User: The target is the Bacillaceae microcin J25-processing protein McjB C-terminal domain-containing protein.

Target sequence: MTAIQNKSYRLIASEIPLEHEKRERIHETFFVMCDYLKERPNAGACHLLSSIMYVLLKEQGIECDLCIGEVKENNYFFDHSWIEIDGKVFDVAIQMTLDGRRNPPVFASYDLGSTTTTNREYGMSSPGGLDSVAQKVLRVSFDRYISEAELKDGTWKTIRKLGRNLKLRLEVSELKEKYKDTQRKVVVK

Starting binder: MFFSNLPNPIKLVIPNPEDLRRVVERVRGHRDVRFQVTETPSGDYVVRVYFPPSPADVERFLDDLLQ

Structure prediction before any mutation:
Amino acid sequence: MTAIQNKSYRLIASEIPLEHEKRERIHETFFVMCDYLKERPNAGACHLLSSIMYVLLKEQGIECDLCIGEVKENNYFFDHSWIEIDGKVFDVAIQMTLDGRRNPPVFASYDLGSTTTTNREYGMSSPGGLDSVAQKVLRVSFDRYISEAELKDGTWKTIRKLGRNLKLRLEVSELKEKYKDTQRKVVVK
Amino acid sequence: MFFSNLPNPIKLVIPNPEDLRRVVERVRGHRDVRFQVTETPSGDYVVRVYFPPSPADVERFLDDLLQ
Repeated sequence: MTAIQNKSYRLIASEIPLEHEKRERIHETFFVMCDYLKERPNAGACHLLSSIMYVLLKEQGIECDLCIGEVKENNYFFDHSWIEIDGKVFDVAIQMTLDGRRNPPVFASYDLGSTTTTNREYGMSSPGGLDSVAQKVLRVSFDRYISEAELKDGTWKTIRKLGRNLKLRLEVSELKEKYKDTQRKVVVK
Repeated sequence: MFFSNLPNPIKLVIPNPEDLRRVVERVRGHRDVRFQVTETPSGDYVVRVYFPPSPADVERFLDDLLQ
């Protein structure tokens, strides 16, 4: 019983219901992303982190959506980006918001801090809609977004490095060509 | 990470001018918080609240403002 109160997020997520043939690969990919954020803290990096996770999942043959939209939390809204697999939400970036909030991550629609379904309403639109940053992310090509997300063109190389932690042998030139026309999914409910 | 460093405000939806005045008066009481008000075509008001990086008690501020 004491172990439940001291469980790591990794262990908690392993007990969350997720019926998927590649469940183990999803789990490892999610925590490679969490470890990356912990080693390289980057507040407000939801579009970047979700883009990286999307490519890593797709390279493992896992169907997923690279989502962008508004999230309603209590009585307020914010623009965000996250991953959906079979309609379930995976959100690494919520751990470090730009406004200084720190939160547990969301795995398969579960908040890993409370071990219950997240109370955030992903894709719940406000009357104001997406703000200028999110609109800009929608308008640029995926290839341009990834190239401009890090000044030194390190993002594709970062994806390759993280892929090695997942036992993937990725080539930057092949990734760029394969994902150049990737479309984000705007979620509106 | 240039896209991730751009402002991403928290948005409050206010349905009428009386509530808007009250919210604005509360926000103006906080020197470290910037805000912008826009009116939507539906007649709602959207108050965008911008916090400085790592503001203290952001969650308490939002709770106080909305309660």

Every structure and binding outcome here is computed rather than measured.

What's the predicted outcome of M1P/E59K? The binder's Met1 has no steady contact, and its Glu59 grazes the target's Arg101 and Asn103.

Expert: No meaningful shift is predicted, so the starting binder remains the template, the best design so far. Pro1 brushes the target's Glu148 and Ala149, while Lys59 finds no lasting partner.

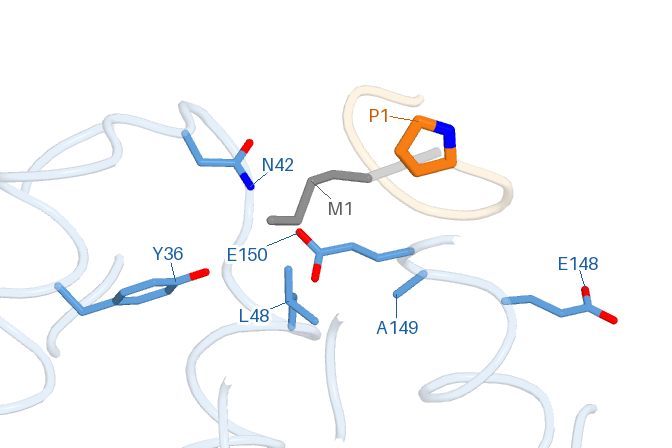
M1P near target Glu148 and Ala149, with the old side chain gray, the new one orange and target residues blue. Each close-up shows one of several predicted models, with close polar atoms joined by dashes; the text goes by what most predictions agree on, which may be fewer bonds.

User: Does F2S/P55F leave predicted binding intact? Phe2 rests on the target's Leu151, and Pro55 skims its Asp99.

Expert: Yes, and it improves it greatly, making this mutant the template. Ser2 only grazes target Glu148 and Phe55 has no steady contact, but binder Phe3 gains contact with Glu148. Removing a bulky neighbor may let Phe3 settle, though neither mutation is tested alone.

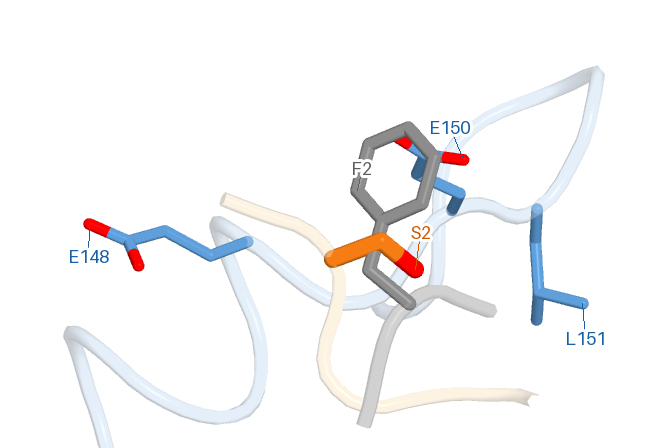
F2S beside target Glu148, Glu150 and Leu151.

User: How does predicted binding shift, if at all, with N5H/E59A? Asn5 brushes the target's Asn42, Ala43 and Leu98. Glu59 now leans on its Arg101, near the like-charged Glu73.

Expert: It shifts downward, and the template stays. His5 grazes target Glu150, and Ala59 loses Arg101. Binder Ile10 and Phe51 also leave target Asp99, and Val58 leaves Arg101, suggesting that this flank loosens.

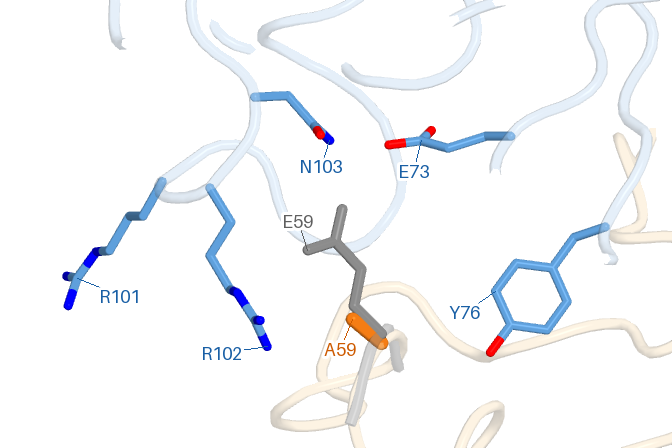
E59A near target Glu73, Tyr76 and Arg101.

User: Determine whether predicted binding rises after R48K/F51L. Arg48 forms a salt bridge with the target's Asp131, and Phe51 lies against its Asp99.

Expert: No, it falls. Lys48 and Leu51 keep those partners, but binder Lys11 loses its own bridge to Asp131, and Glu59 leaves target Arg101. Preserving charge and hydrophobicity apparently doesn't preserve the surrounding geometry.

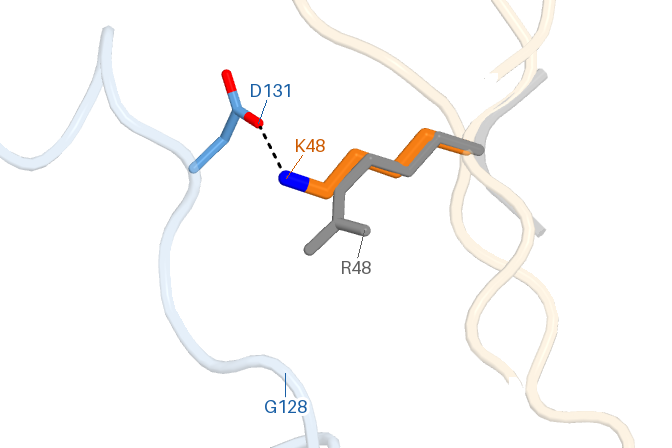
R48K beside target Gly128 and Asp131.

User: True or false: relative to the template, F3M/P52H is predicted to favor binding. Phe3 nestles among the target's Lys136, Val140, Tyr145 and Glu148, while Pro52 grazes its Asp99.

Expert: False; it is predicted to disfavor binding. Neither new residue holds a contact, and binder Leu6 loses target Val133, although Val46 and Arg48 gain contacts around target Gly128. Flexible methionine probably cannot anchor this segment as the flat ring does.

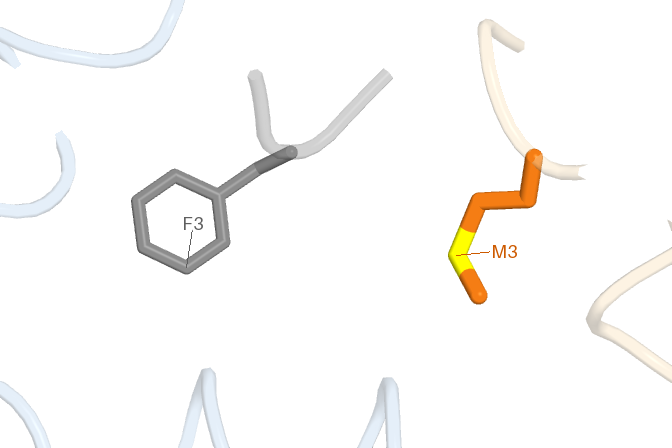
F3M, with the old binder laid onto the new pose and no target residue close enough to draw.

User: Is N5S/E59D predicted to be better, worse or the same? Asn5 lightly touches the target's Asn42, Ala43 and Leu98, and Glu59 meets its Arg101.

Expert: Worse. Ser5 only skims target Leu98, while Asp59 still reaches Arg101. These small contact changes don't clearly explain the decline.

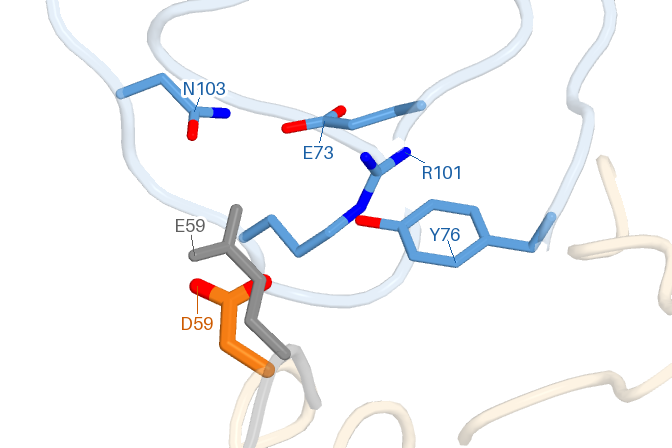
E59D near target Glu73, Tyr76 and Arg101.

User: What's the predicted outcome of P53M/D63E? Pro53 brushes the target's Leu98 and Gly100, and Asp63 its Asn74.

Expert: No meaningful shift, so the template stands. Met53 settles against target Ala43, Glu63 has no steady partner, and binder Arg48 gains a hydrogen bond to target Gly128's backbone. Added contacts need not improve the prediction.

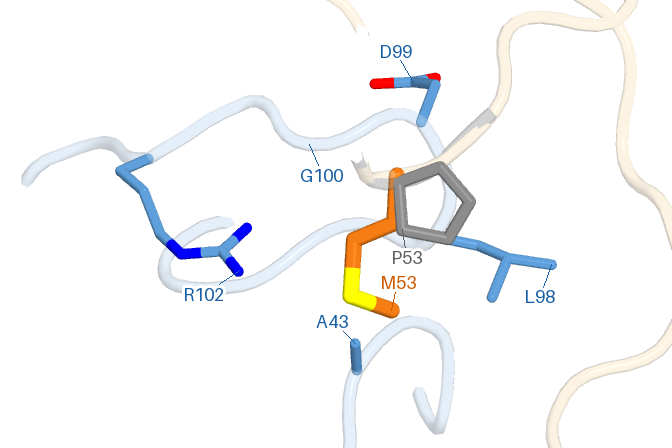
P53M near target Ala43, Leu98 and Gly100.

User: Does F51A/L62V leave predicted binding intact? Phe51 sits against the target's Asp99, and Leu62 against its Tyr76.

Expert: No, it impairs binding. Both smaller residues keep their partners, while binder Glu59 trades target Arg101 for hydrogen bonds to Asn74 and Tyr76. The lost hydrophobic bulk may leave the interface, or the binder's own core, less well filled.

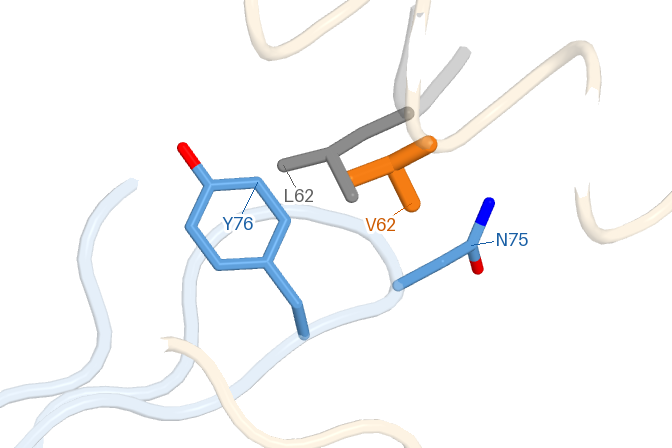
L62V beside target Asn75 and Tyr76.

User: How does predicted binding shift with S4D/N8Q? Ser4 has no steady contact, and Asn8 hydrogen-bonds to the backbone of the target's Asp79.

Expert: It shifts upward, and this mutant becomes the template. Asp4 lies against target Ala45 and His47, hydrogen-bonding to Tyr145 and the backbone of Cys46, His47 and Leu48. That backbone begins a helix, where free NH groups suit a carboxylate. Gln8 exchanges the Asp79 bond for contact with target Leu98 and Val133, and binder Val46 and Arg48 engage target Gly128. Capping the helix is a plausible explanation, but the mutations share the credit.

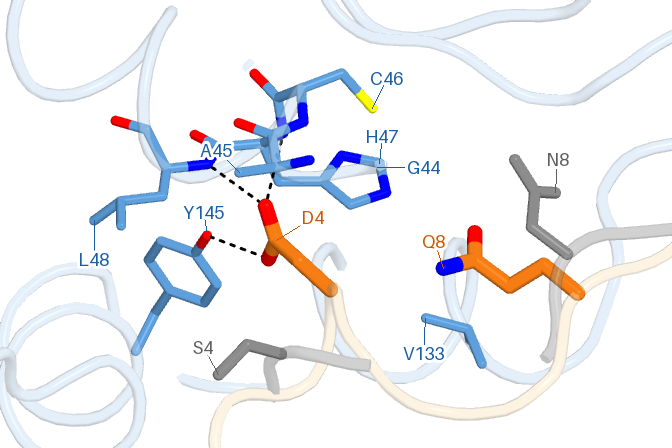
S4D/N8Q near target Cys46, His47, Leu48, Val133 and Tyr145.

User: Determine whether predicted binding rises after K11R/L66M. Lys11, on the binder's first strand, forms salt bridges with the target's Glu70, Asp79 and Asp131, pairs backbones with Phe77 and hydrogen-bonds to Gly129's backbone. Leu66 touches target Asn75.

Expert: No, it falls. Arg11 keeps the bridges and pairing, and Met66 keeps Asn75. However, the Gly129 bond disappears, as does binder Arg48's bond to target Gly128. Lysine's compact tip may fit beside this loop better than arginine's broad one.

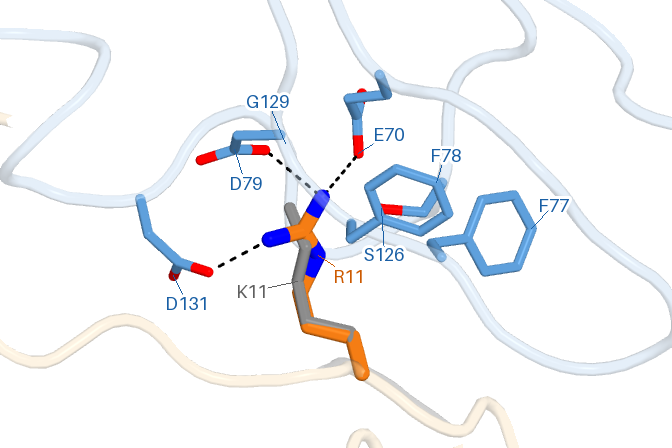
K11R among target Glu70, Phe77, Asp79, Gly129 and Asp131.

User: True or false: V33I/P53Q is predicted to favor binding. Neither Val33 nor Pro53 steadily touches the target in this template.

Expert: False; predicted binding is unaffected, and the template stays. Ile33 makes no contact, and Gln53 merely skims target Ala43 and the loop around Asp99, probably too lightly to matter.

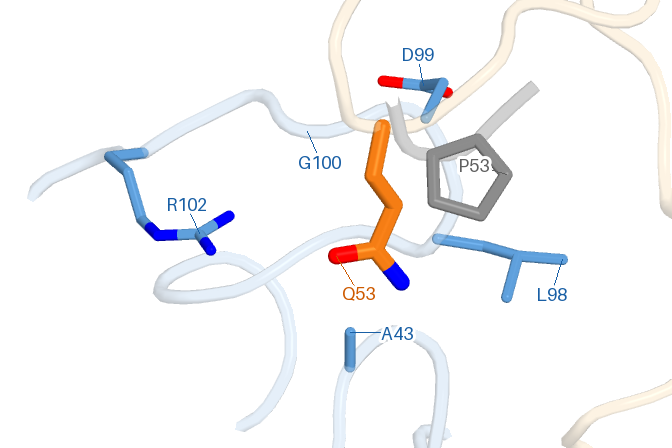
P53Q near target Ala43, Leu98, Asp99, Gly100 and Arg102.

User: Is F61Y/D63E predicted to be better, worse or the same? Both sit in the binder's second helix, Phe61 without steady target contact and Asp63 grazing the target's Asn74.

Expert: The same, so neither is kept. Tyr61 and Glu63 have no lasting target partners, which likely explains the tolerance.

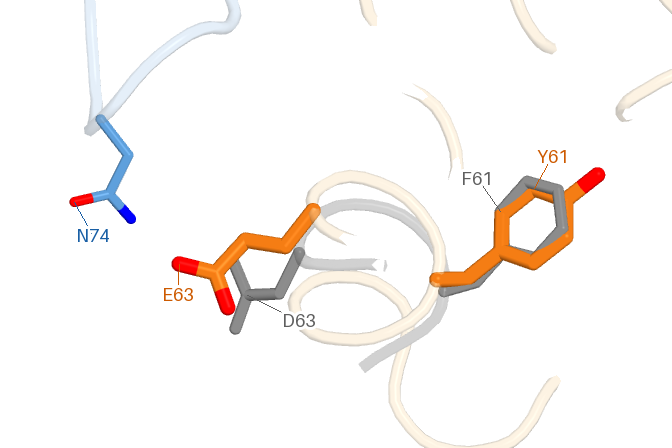
F61Y/D63E, with target Asn74.

User: What's the predicted outcome of N5S/K11Y? Asn5 now hydrogen-bonds to the target's Asn42, and Lys11 bridges its Glu70, Asp79 and Asp131.

Expert: A large predicted reduction. The binder cannot be placed reliably, so its new contacts are unknown. Putting a bulky, neutral ring into that acidic cluster is the likely cause, though losing Asn5 may contribute.

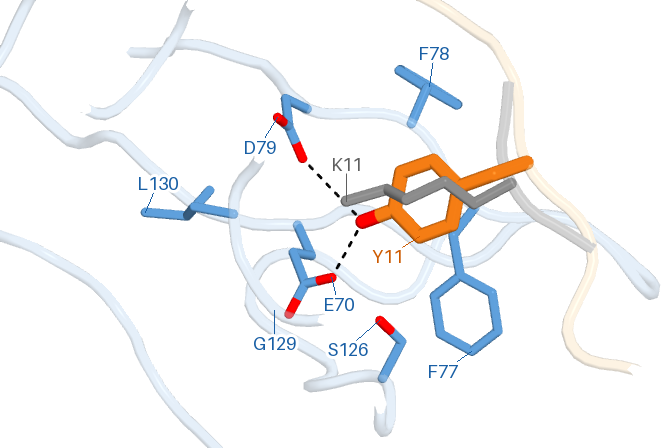
K11Y near target Glu70, Phe77 and Asp79.

User: Does N5L/V13L leave predicted binding intact? Asn5 bonds to the target's Asn42, and Val13 lies against its Phe77 and Pro127.

Expert: No, it impairs binding severely. Leu5 only brushes target Asn42, Ala43 and Leu98, and Leu13 keeps Pro127 but loses Phe77. Binder Asp4 also loses its bonds to target Cys46 and His47, and Phe3 loses Val137. Asn5 may help position that loop, and valine generally suits strands better than leucine, so either mutation could be responsible.

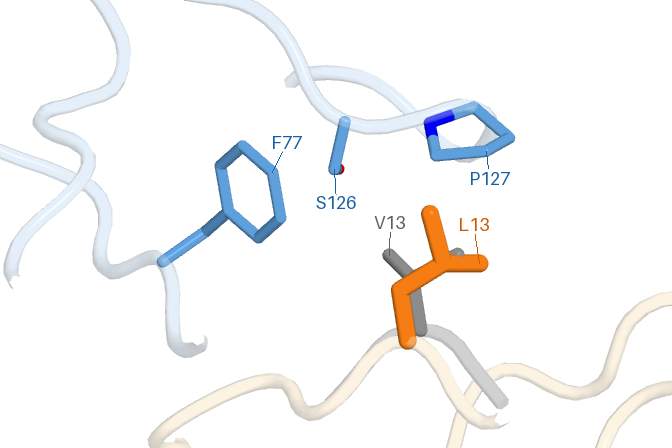
V13L beside target Phe77, Ser126 and Pro127.

User: How does predicted binding shift with P53Q/E59D? Pro53 has no steady contact, and Glu59 rests on the target's Arg101, near Glu73.

Expert: It doesn't shift appreciably. Gln53 again skims the target's Asp99 loop, while Asp59 keeps Arg101 and hydrogen-bonds to Tyr76. This tolerance hints that N5S drove the earlier N5S/E59D decline, although the template differed then.

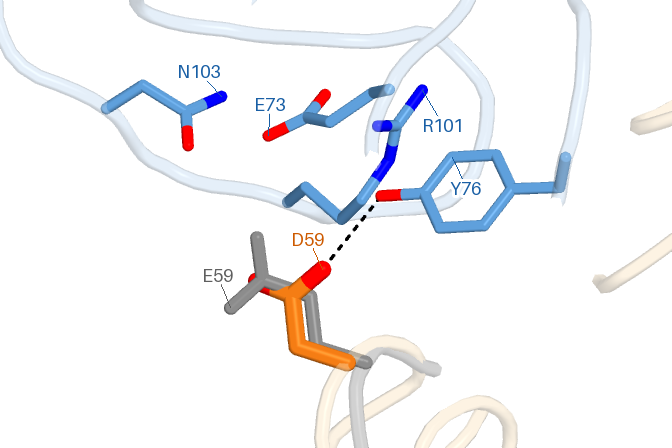
E59D near target Glu73, Tyr76 and Arg101.

User: Which design is best overall, and what does this target want?

Expert: The best carries F2S/P55F and S4D/N8Q. It is predicted to bind far better than the starting binder, with a confidently modelled interface.

Final binder: MSFDNLPQPIKLVIPNPEDLRRVVERVRGHRDVRFQVTETPSGDYVVRVYFPPSFADVERFLDDLLQ

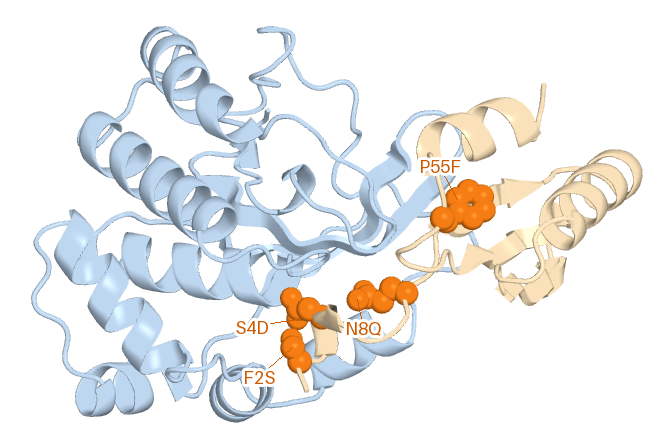
The final complex, target pale blue and binder pale orange, with side chains that differ from the start as orange spheres.

Because mutations come in pairs, individual preferences are inferences. In the binder's opening loop, the predictions favor a small residue at 2, an aromatic ring at 3 against target Val137, Val140 and Tyr145, and aspartate at 4 capping the helix at target Cys46. Asn5 reaches target Asn42, while Leu6 and Gln8 cover target Val133.

Along the binder's strands, they favor lysine at 11 among target Glu70, Asp79 and Asp131, valine at 13 against Phe77 and Pro127, and arginine at 48 beside Asp131. Large hydrophobic residues suit 51 and 62, against target Asp99 and Tyr76. Binder positions 1, 33, 53, 61 and 63 appear tolerant, and 59 can take either acid.

The predictions argue against removing Phe3's ring, replacing Asn5, shrinking Phe51 and Leu62, or losing Lys11's charge. Even conservative swaps at 11, 13 and 48 appear only in mutants predicted to bind worse.